# Reading a minibinder's interface with a DUF2007 protein

The target is a DUF2007 domain-containing protein from Candidatus Giovannonibacteria.

Target sequence: MKLIKIKNFGSIAEAELARNFLKENGIESVVRRGDLAAAGEFTGAIGDADLLVSEENIKKAEEILKNGEY

Starting minibinder: SARRERAVERVYEILLRQFGGEMSEEEERELRRILRILARKGPAALYRVVRRALGSPDFRSALERLKRAARKVEEEQ

All structures and binding changes described here are computed predictions, not laboratory measurements.

## Helix 1 and the contact with the target's C-terminus

The first mutant carries Q18M, in helix 1 of the binder, where Q18 rests against target A13. Predicted binding is weaker, and the starting design remains the running best. The mutant cannot be placed reliably on the target, so there are no new contacts to explain the loss.

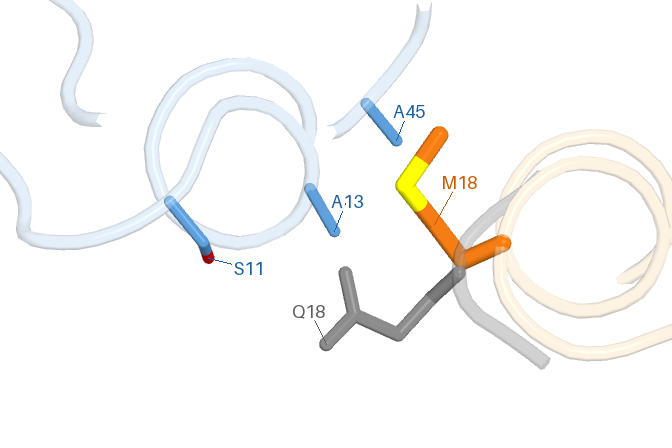
Q18M laid onto the earlier design's pose near target S11, A13 and A45, with the old side chain gray, the new one orange and target residues blue. Throughout, dashed lines are the polar contacts of just the one model drawn; the description keeps to bonds found in a majority of the models.

G21D adds an acidic side chain farther along helix 1, where the glycine has no lasting contact with the target. Computed binding is about the same, and the change is not kept. The aspartate finds no partner either, which probably explains why it matters so little.

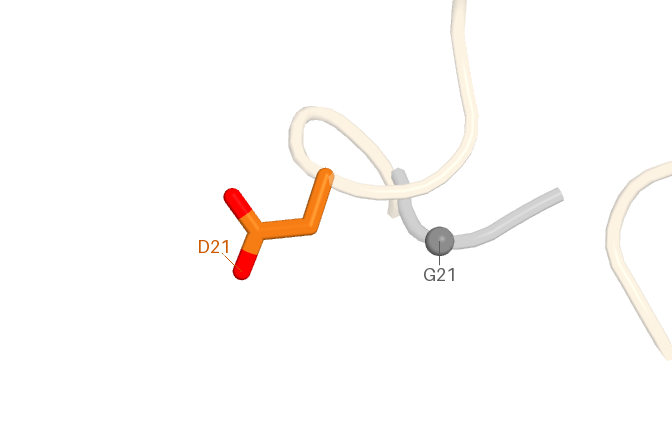
G21D, with no target residue near enough to be drawn.

In binder helix 3, R51V replaces an arginine that lies against target L17 and Y70, hydrogen-bonds to the backbone of G68 and forms a salt bridge with E69. This mutant is a far poorer predicted binder and is dropped. Its position on the target is uncertain, but a short, uncharged valine presumably cannot reproduce the arginine's polar hold on the target's C-terminus.

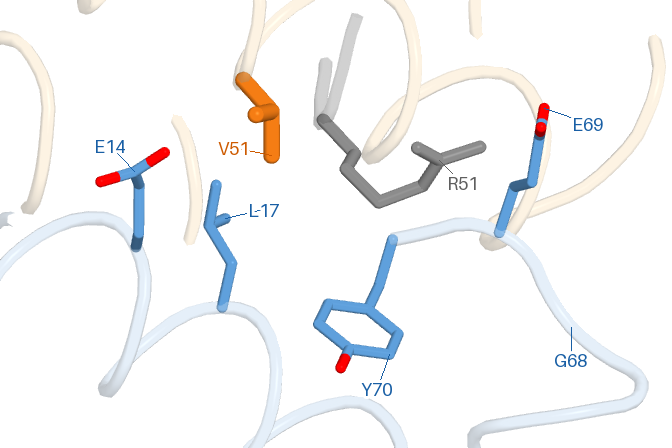
R51V with target E14, L17, G68, E69 and Y70.

Back in helix 1, I14R changes an isoleucine that nestles against A13, E16 and L17 on a target helix. Computed binding goes down sharply, so I14 stays. No dependable bound arrangement emerges. Although arginine could in principle pair with target E16, its long, charged side chain is probably a poor fit for the nonpolar surface of A13 and L17.

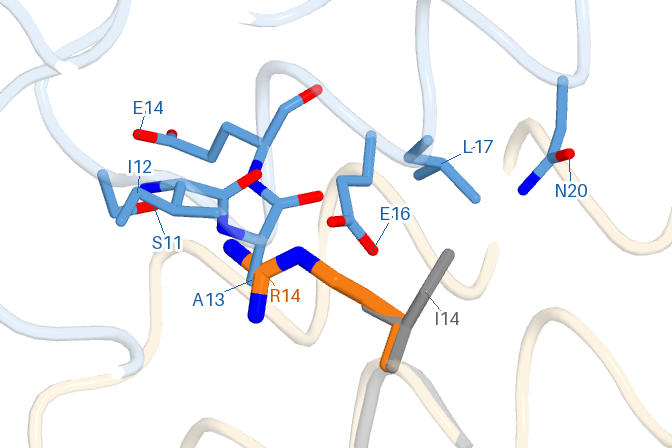
I14R laid onto the earlier design's pose, with target S11, I12, A13, E14, E16, L17 and N20.

One helical turn earlier, R10N replaces an arginine that touches target N20 and sits near the like charge of target K23. Predicted binding is essentially unchanged, and the starting design is still the running best. The asparagine only grazes N20. Losing some packing may offset the relief from charge repulsion, or neither may matter much.

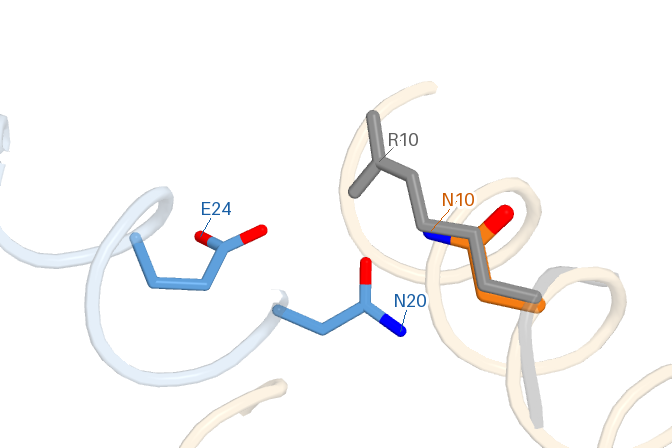
R10N with target N20 and E24.

## Along the target helix, from I12 to E24

P43V changes a proline in binder helix 3 that leans on target E24. Predicted binding is stronger, and this mutant becomes the running best. The valine also lies against E24, while binder R17 loses contact with target A45 and binder R51 with target L17. These contacts do not explain the gain. One possibility is that removing proline's backbone constraint lets helix 3 settle more favorably.

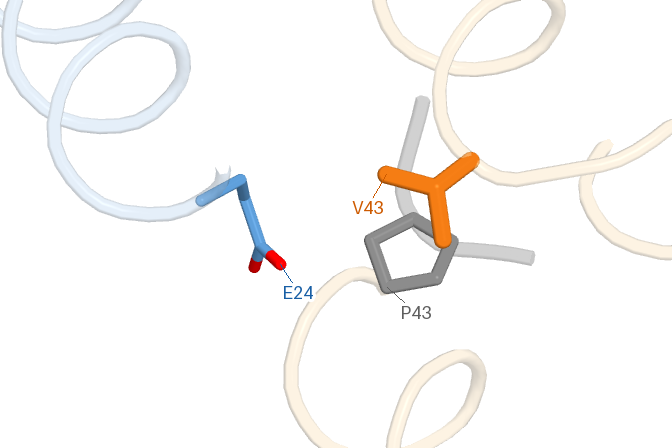
P43V beside target E24.

Q18M now comes on top of P43V, with the binder's glutamine again resting on target A13. Computed binding goes down, and Q18 is retained. The methionine does reach A13. Elsewhere, binder V11 gains contact with target L17, binder L54 loses it, and binder R10 is no longer close to target K23. Since methionine is unfavorable in both backgrounds, the polar glutamine may suit this site better, though the contacts give no clear reason.

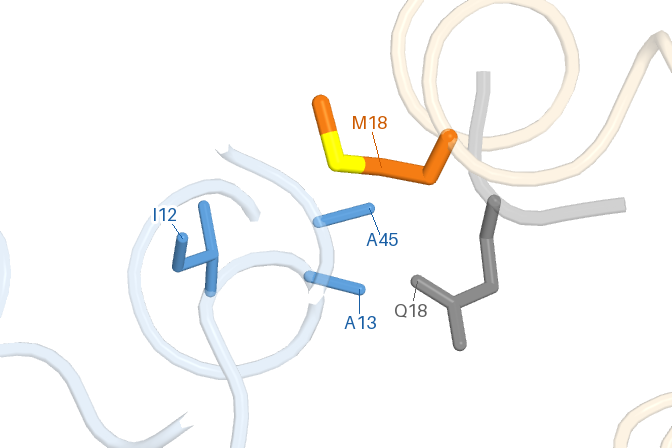
Q18M with target I12, A13 and A45.

I14Y puts an aromatic ring where the binder's isoleucine meets target A13, E16 and L17. The result is a much poorer predicted binder than the running best, and it is discarded. The prediction does not settle on a bound structure. Tyrosine offers plenty of nonpolar surface, so the loss suggests that size and shape matter here as well as charge.

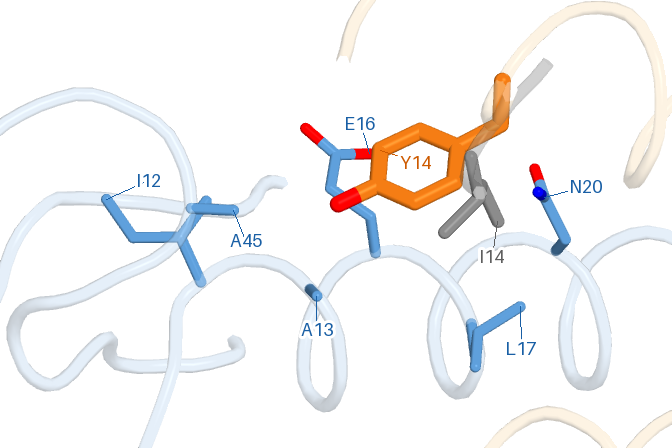
I14Y with target I12, A13, E16, L17, N20 and A45.

R17K exchanges one positive side chain for another in helix 1. In the running best, binder R17 forms a salt bridge with target E16. Computed binding holds about level, and the change is not carried forward. The lysine has no persistent target partner, while binder R51 regains contact with target L17. The salt bridge seems to contribute little, as is common for ion pairs that compete with water.

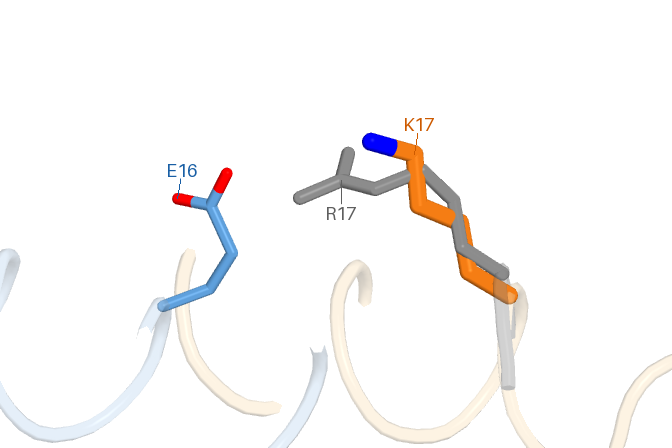
R17K beside target E16.

I14A trims the binder side chain lying on target A13, E16 and L17 to a methyl group. Predicted binding is far weaker, leaving the running best as it was. This mutant has no reliable placement on the target. Alanine probably leaves a gap, whereas arginine and tyrosine may be too large or too polar. Together they suggest a need for a medium-sized hydrophobic side chain at position 14.

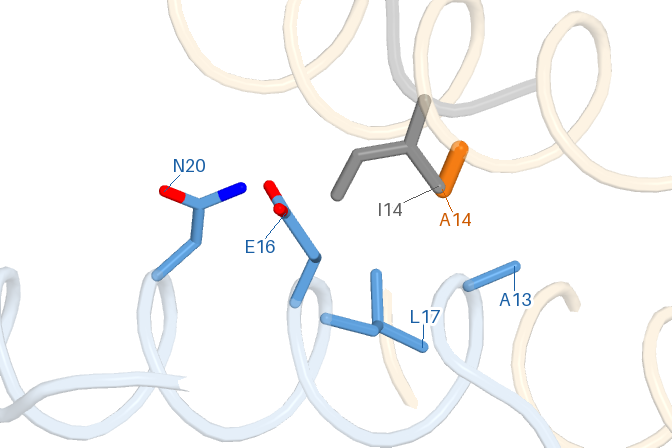
I14A with target A13, E16, L17 and N20.

R17L puts a nonpolar residue in place of the binder arginine paired with target E16. Computed binding goes up, and the running best is now R17L/P43V. The new leucine sits against target I12 and A13, and binder R51 again touches target L17. That R51 contact also returns with R17K, without benefit, so the leucine's own hydrophobic packing is the likelier source of the gain. Here, covering nonpolar surface appears to be worth more than matching a charge.

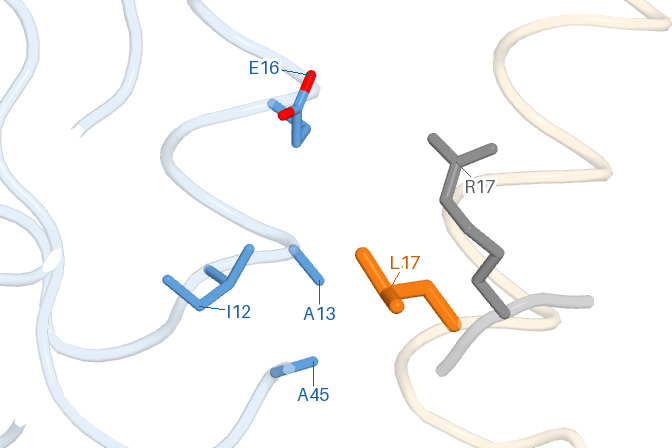
R17L with target I12, A13, E16 and A45.

## Around target L17, N20 and E24

V50Y enlarges a helix 3 residue of the binder that touches target L17. Predicted binding is much weaker, so V50 stays. No trustworthy complex is available to inspect. Binder I14, Y47 and L54 also gather around target L17, and there is probably too little room among them for a tyrosine ring.

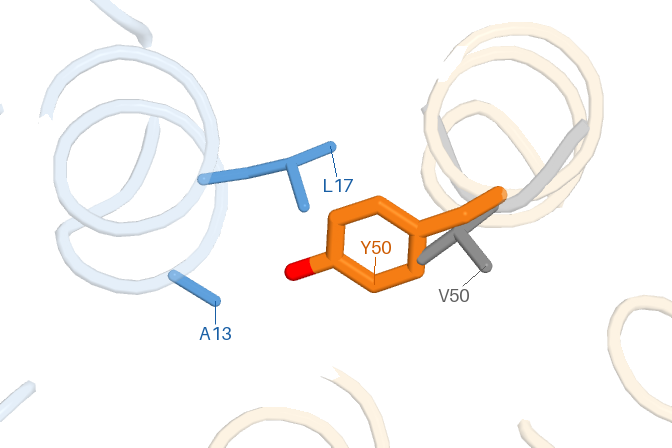
V50Y laid onto the earlier design's pose, with target A13 and L17.

R10Y replaces the helix 1 arginine that, in the running best, lies near the positive charge of target K23. Computed binding goes down steeply, and the change is rejected. The tyrosine hydrogen-bonds to the backbone of target E16 and presses against L17 and N20, while binder Y47 gains hydrogen bonds to target N20 and E24. However, binder I14 loses its packing against target L17, and binder V43 and Y47 lose theirs against E24. The ring may be making room for itself at the expense of more useful packing, so new contacts alone are no assurance of improvement.

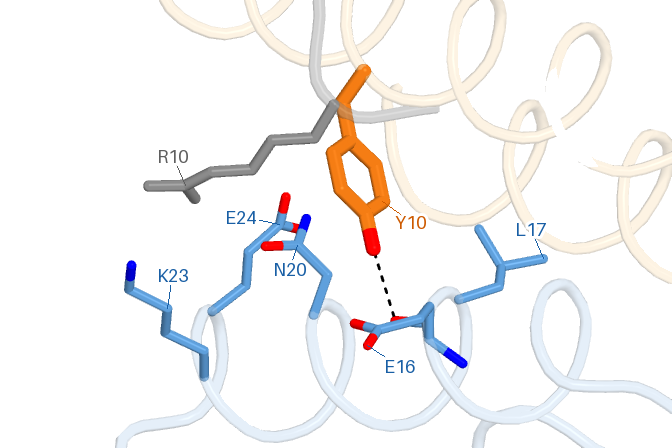
R10Y with target E16, L17, N20, K23 and E24.

A7R lengthens a helix 1 residue of the binder that only brushes target E24. This mutant is a better predicted binder, making A7R/R17L/P43V the running best. R7 lies along E24 and forms a salt bridge with it, while binder R3 gives up its own bridge to that residue. Binder I14 also gains contact with target N20, and binder R51 slips off target L17. Position 7 may be the better place from which to reach E24, since it combines packing with charge pairing.

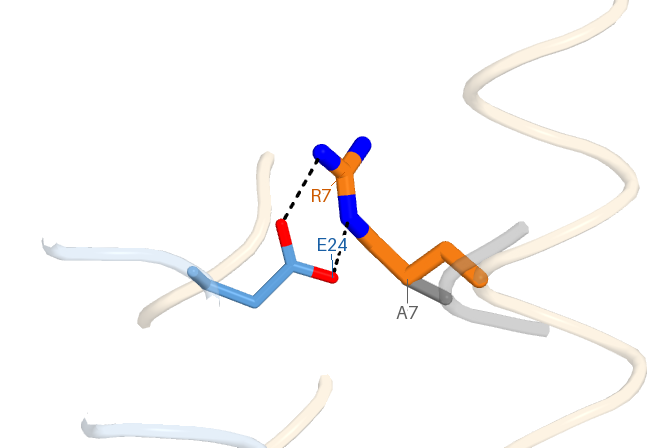
A7R beside target E24.

R10N appears again in this new background, where binder R10 now forms a salt bridge with target E24. Predicted binding is about the same, and the running best keeps R10. The asparagine makes only glancing contact with target N20, and binder R48 loses its contact with target E69. With R7 already paired to E24, the bridge from position 10 may be dispensable. In both backgrounds tested, this position accepts a small polar residue.

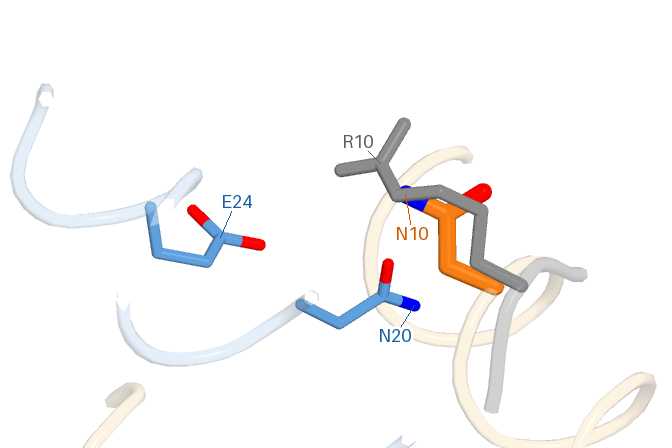
R10N near target N20 and E24.

## Target E69 and the binder's surrounding surface

R48Y changes a helix 3 arginine of the binder that rests against E69 in the target's C-terminal tail. Computed binding goes down by a wide margin, and R48 is kept. The mutant's bound position is unresolved. Lost packing alone seems an insufficient reason, because that contact also disappears with R10N at no clear cost. The ring may fit poorly, or a positive charge near the acidic tail may help even without direct contact.

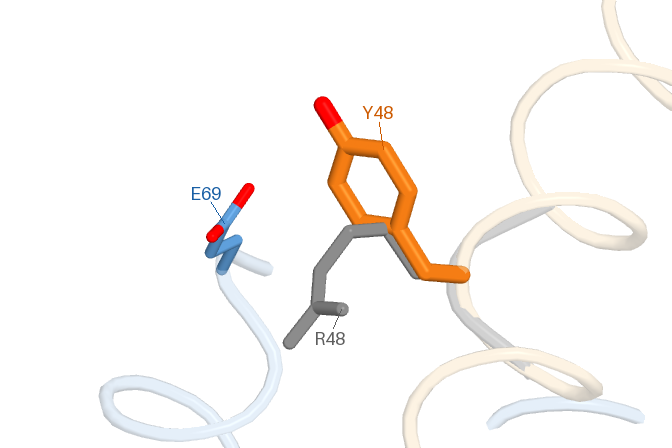
R48Y laid onto the earlier design's pose, with target E69.

S56K introduces a positive charge in a binder loop, where the serine has no consistent target contact. The mutant is neither a better nor a poorer predicted binder to any clear degree, and it is set aside. The lysine does not engage the target either, so its charge is probably too remote to help.

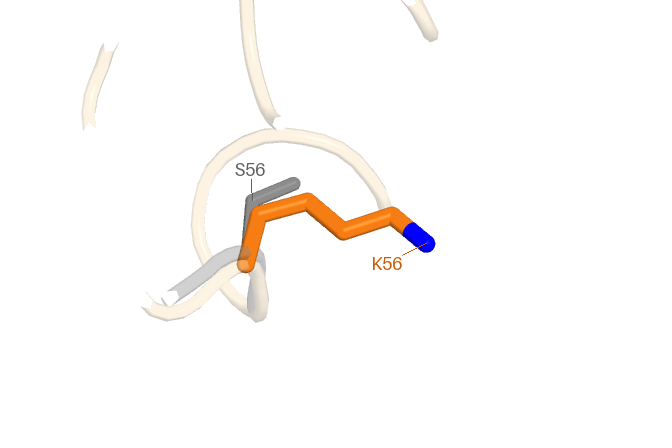
S56K, with no target residue close enough to show.

E28R reverses a charge in binder helix 2, at a position with no regular partner on the target. Computed binding is little changed, and the running best stands. The arginine likewise stays clear of the target, although the bridge from binder R10 to target E24 and the contact of binder R48 with target E69 both disappear. As with R10N, this suggests that neither interaction is essential.

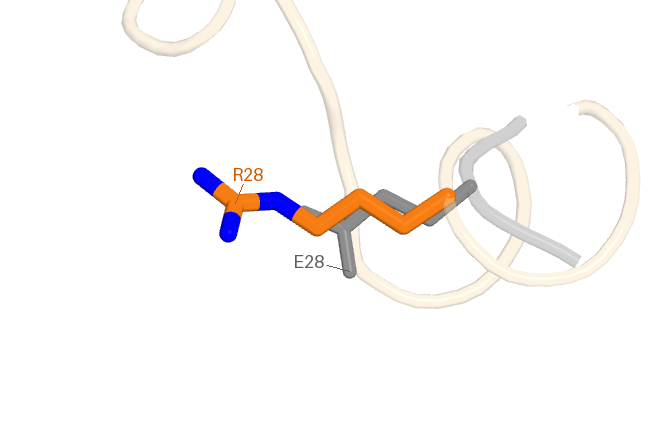
E28R, with no target residue within drawing range.

## The interface as a whole

The overall best design is A7R/R17L/P43V. Its predicted binding is far stronger than that of the starting design, and its interface is modelled with confidence.

Final sequence: SARRERRVERVYEILLLQFGGEMSEEEERELRRILRILARKGVAALYRVVRRALGSPDFRSALERLKRAARKVEEEQ

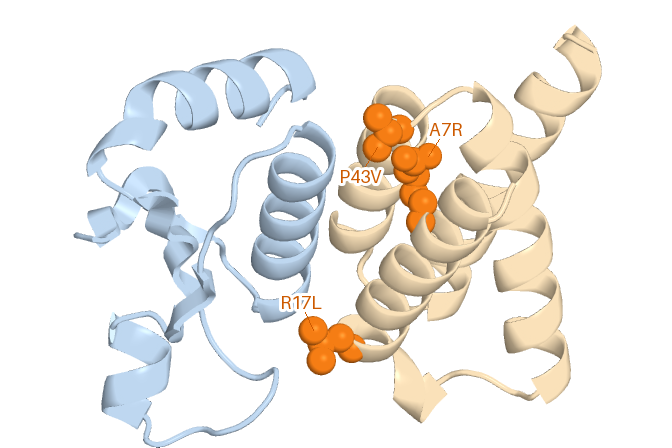
The whole final complex, with the target pale blue, the binder pale orange and the side chains changed by A7R/R17L/P43V as orange spheres.

The predictions favor a binder that covers the target helix around A13 and L17 with closely fitting nonpolar side chains. Binder I14, Y47, V50 and L54 form this core, although Y47 and L54 are supported only by their contacts and are not tested by any change. Position 14 does best with isoleucine among the residues tried, and position 50 prefers compact valine to tyrosine. Leucine at binder position 17 extends the packing to target I12. Glutamine is favored over methionine at binder position 18, and valine over proline at 43, for less certain reasons.

Around this core, the predictions favor positive side chains facing the target's acidic residues. Binder R7 pairs with target E24, while binder R48, R51 and the untested R52 meet target E69, with R51 also holding the backbone of G68. Some salt bridges appear expendable, notably those from binder positions 10 and 17.

The changes to avoid are tyrosine at binder positions 10, 14, 48 or 50, a charged or very small residue at 14, and a short nonpolar one at 51. The charge changes tried away from the interface, at binder positions 21, 28 and 56, bring no predicted benefit.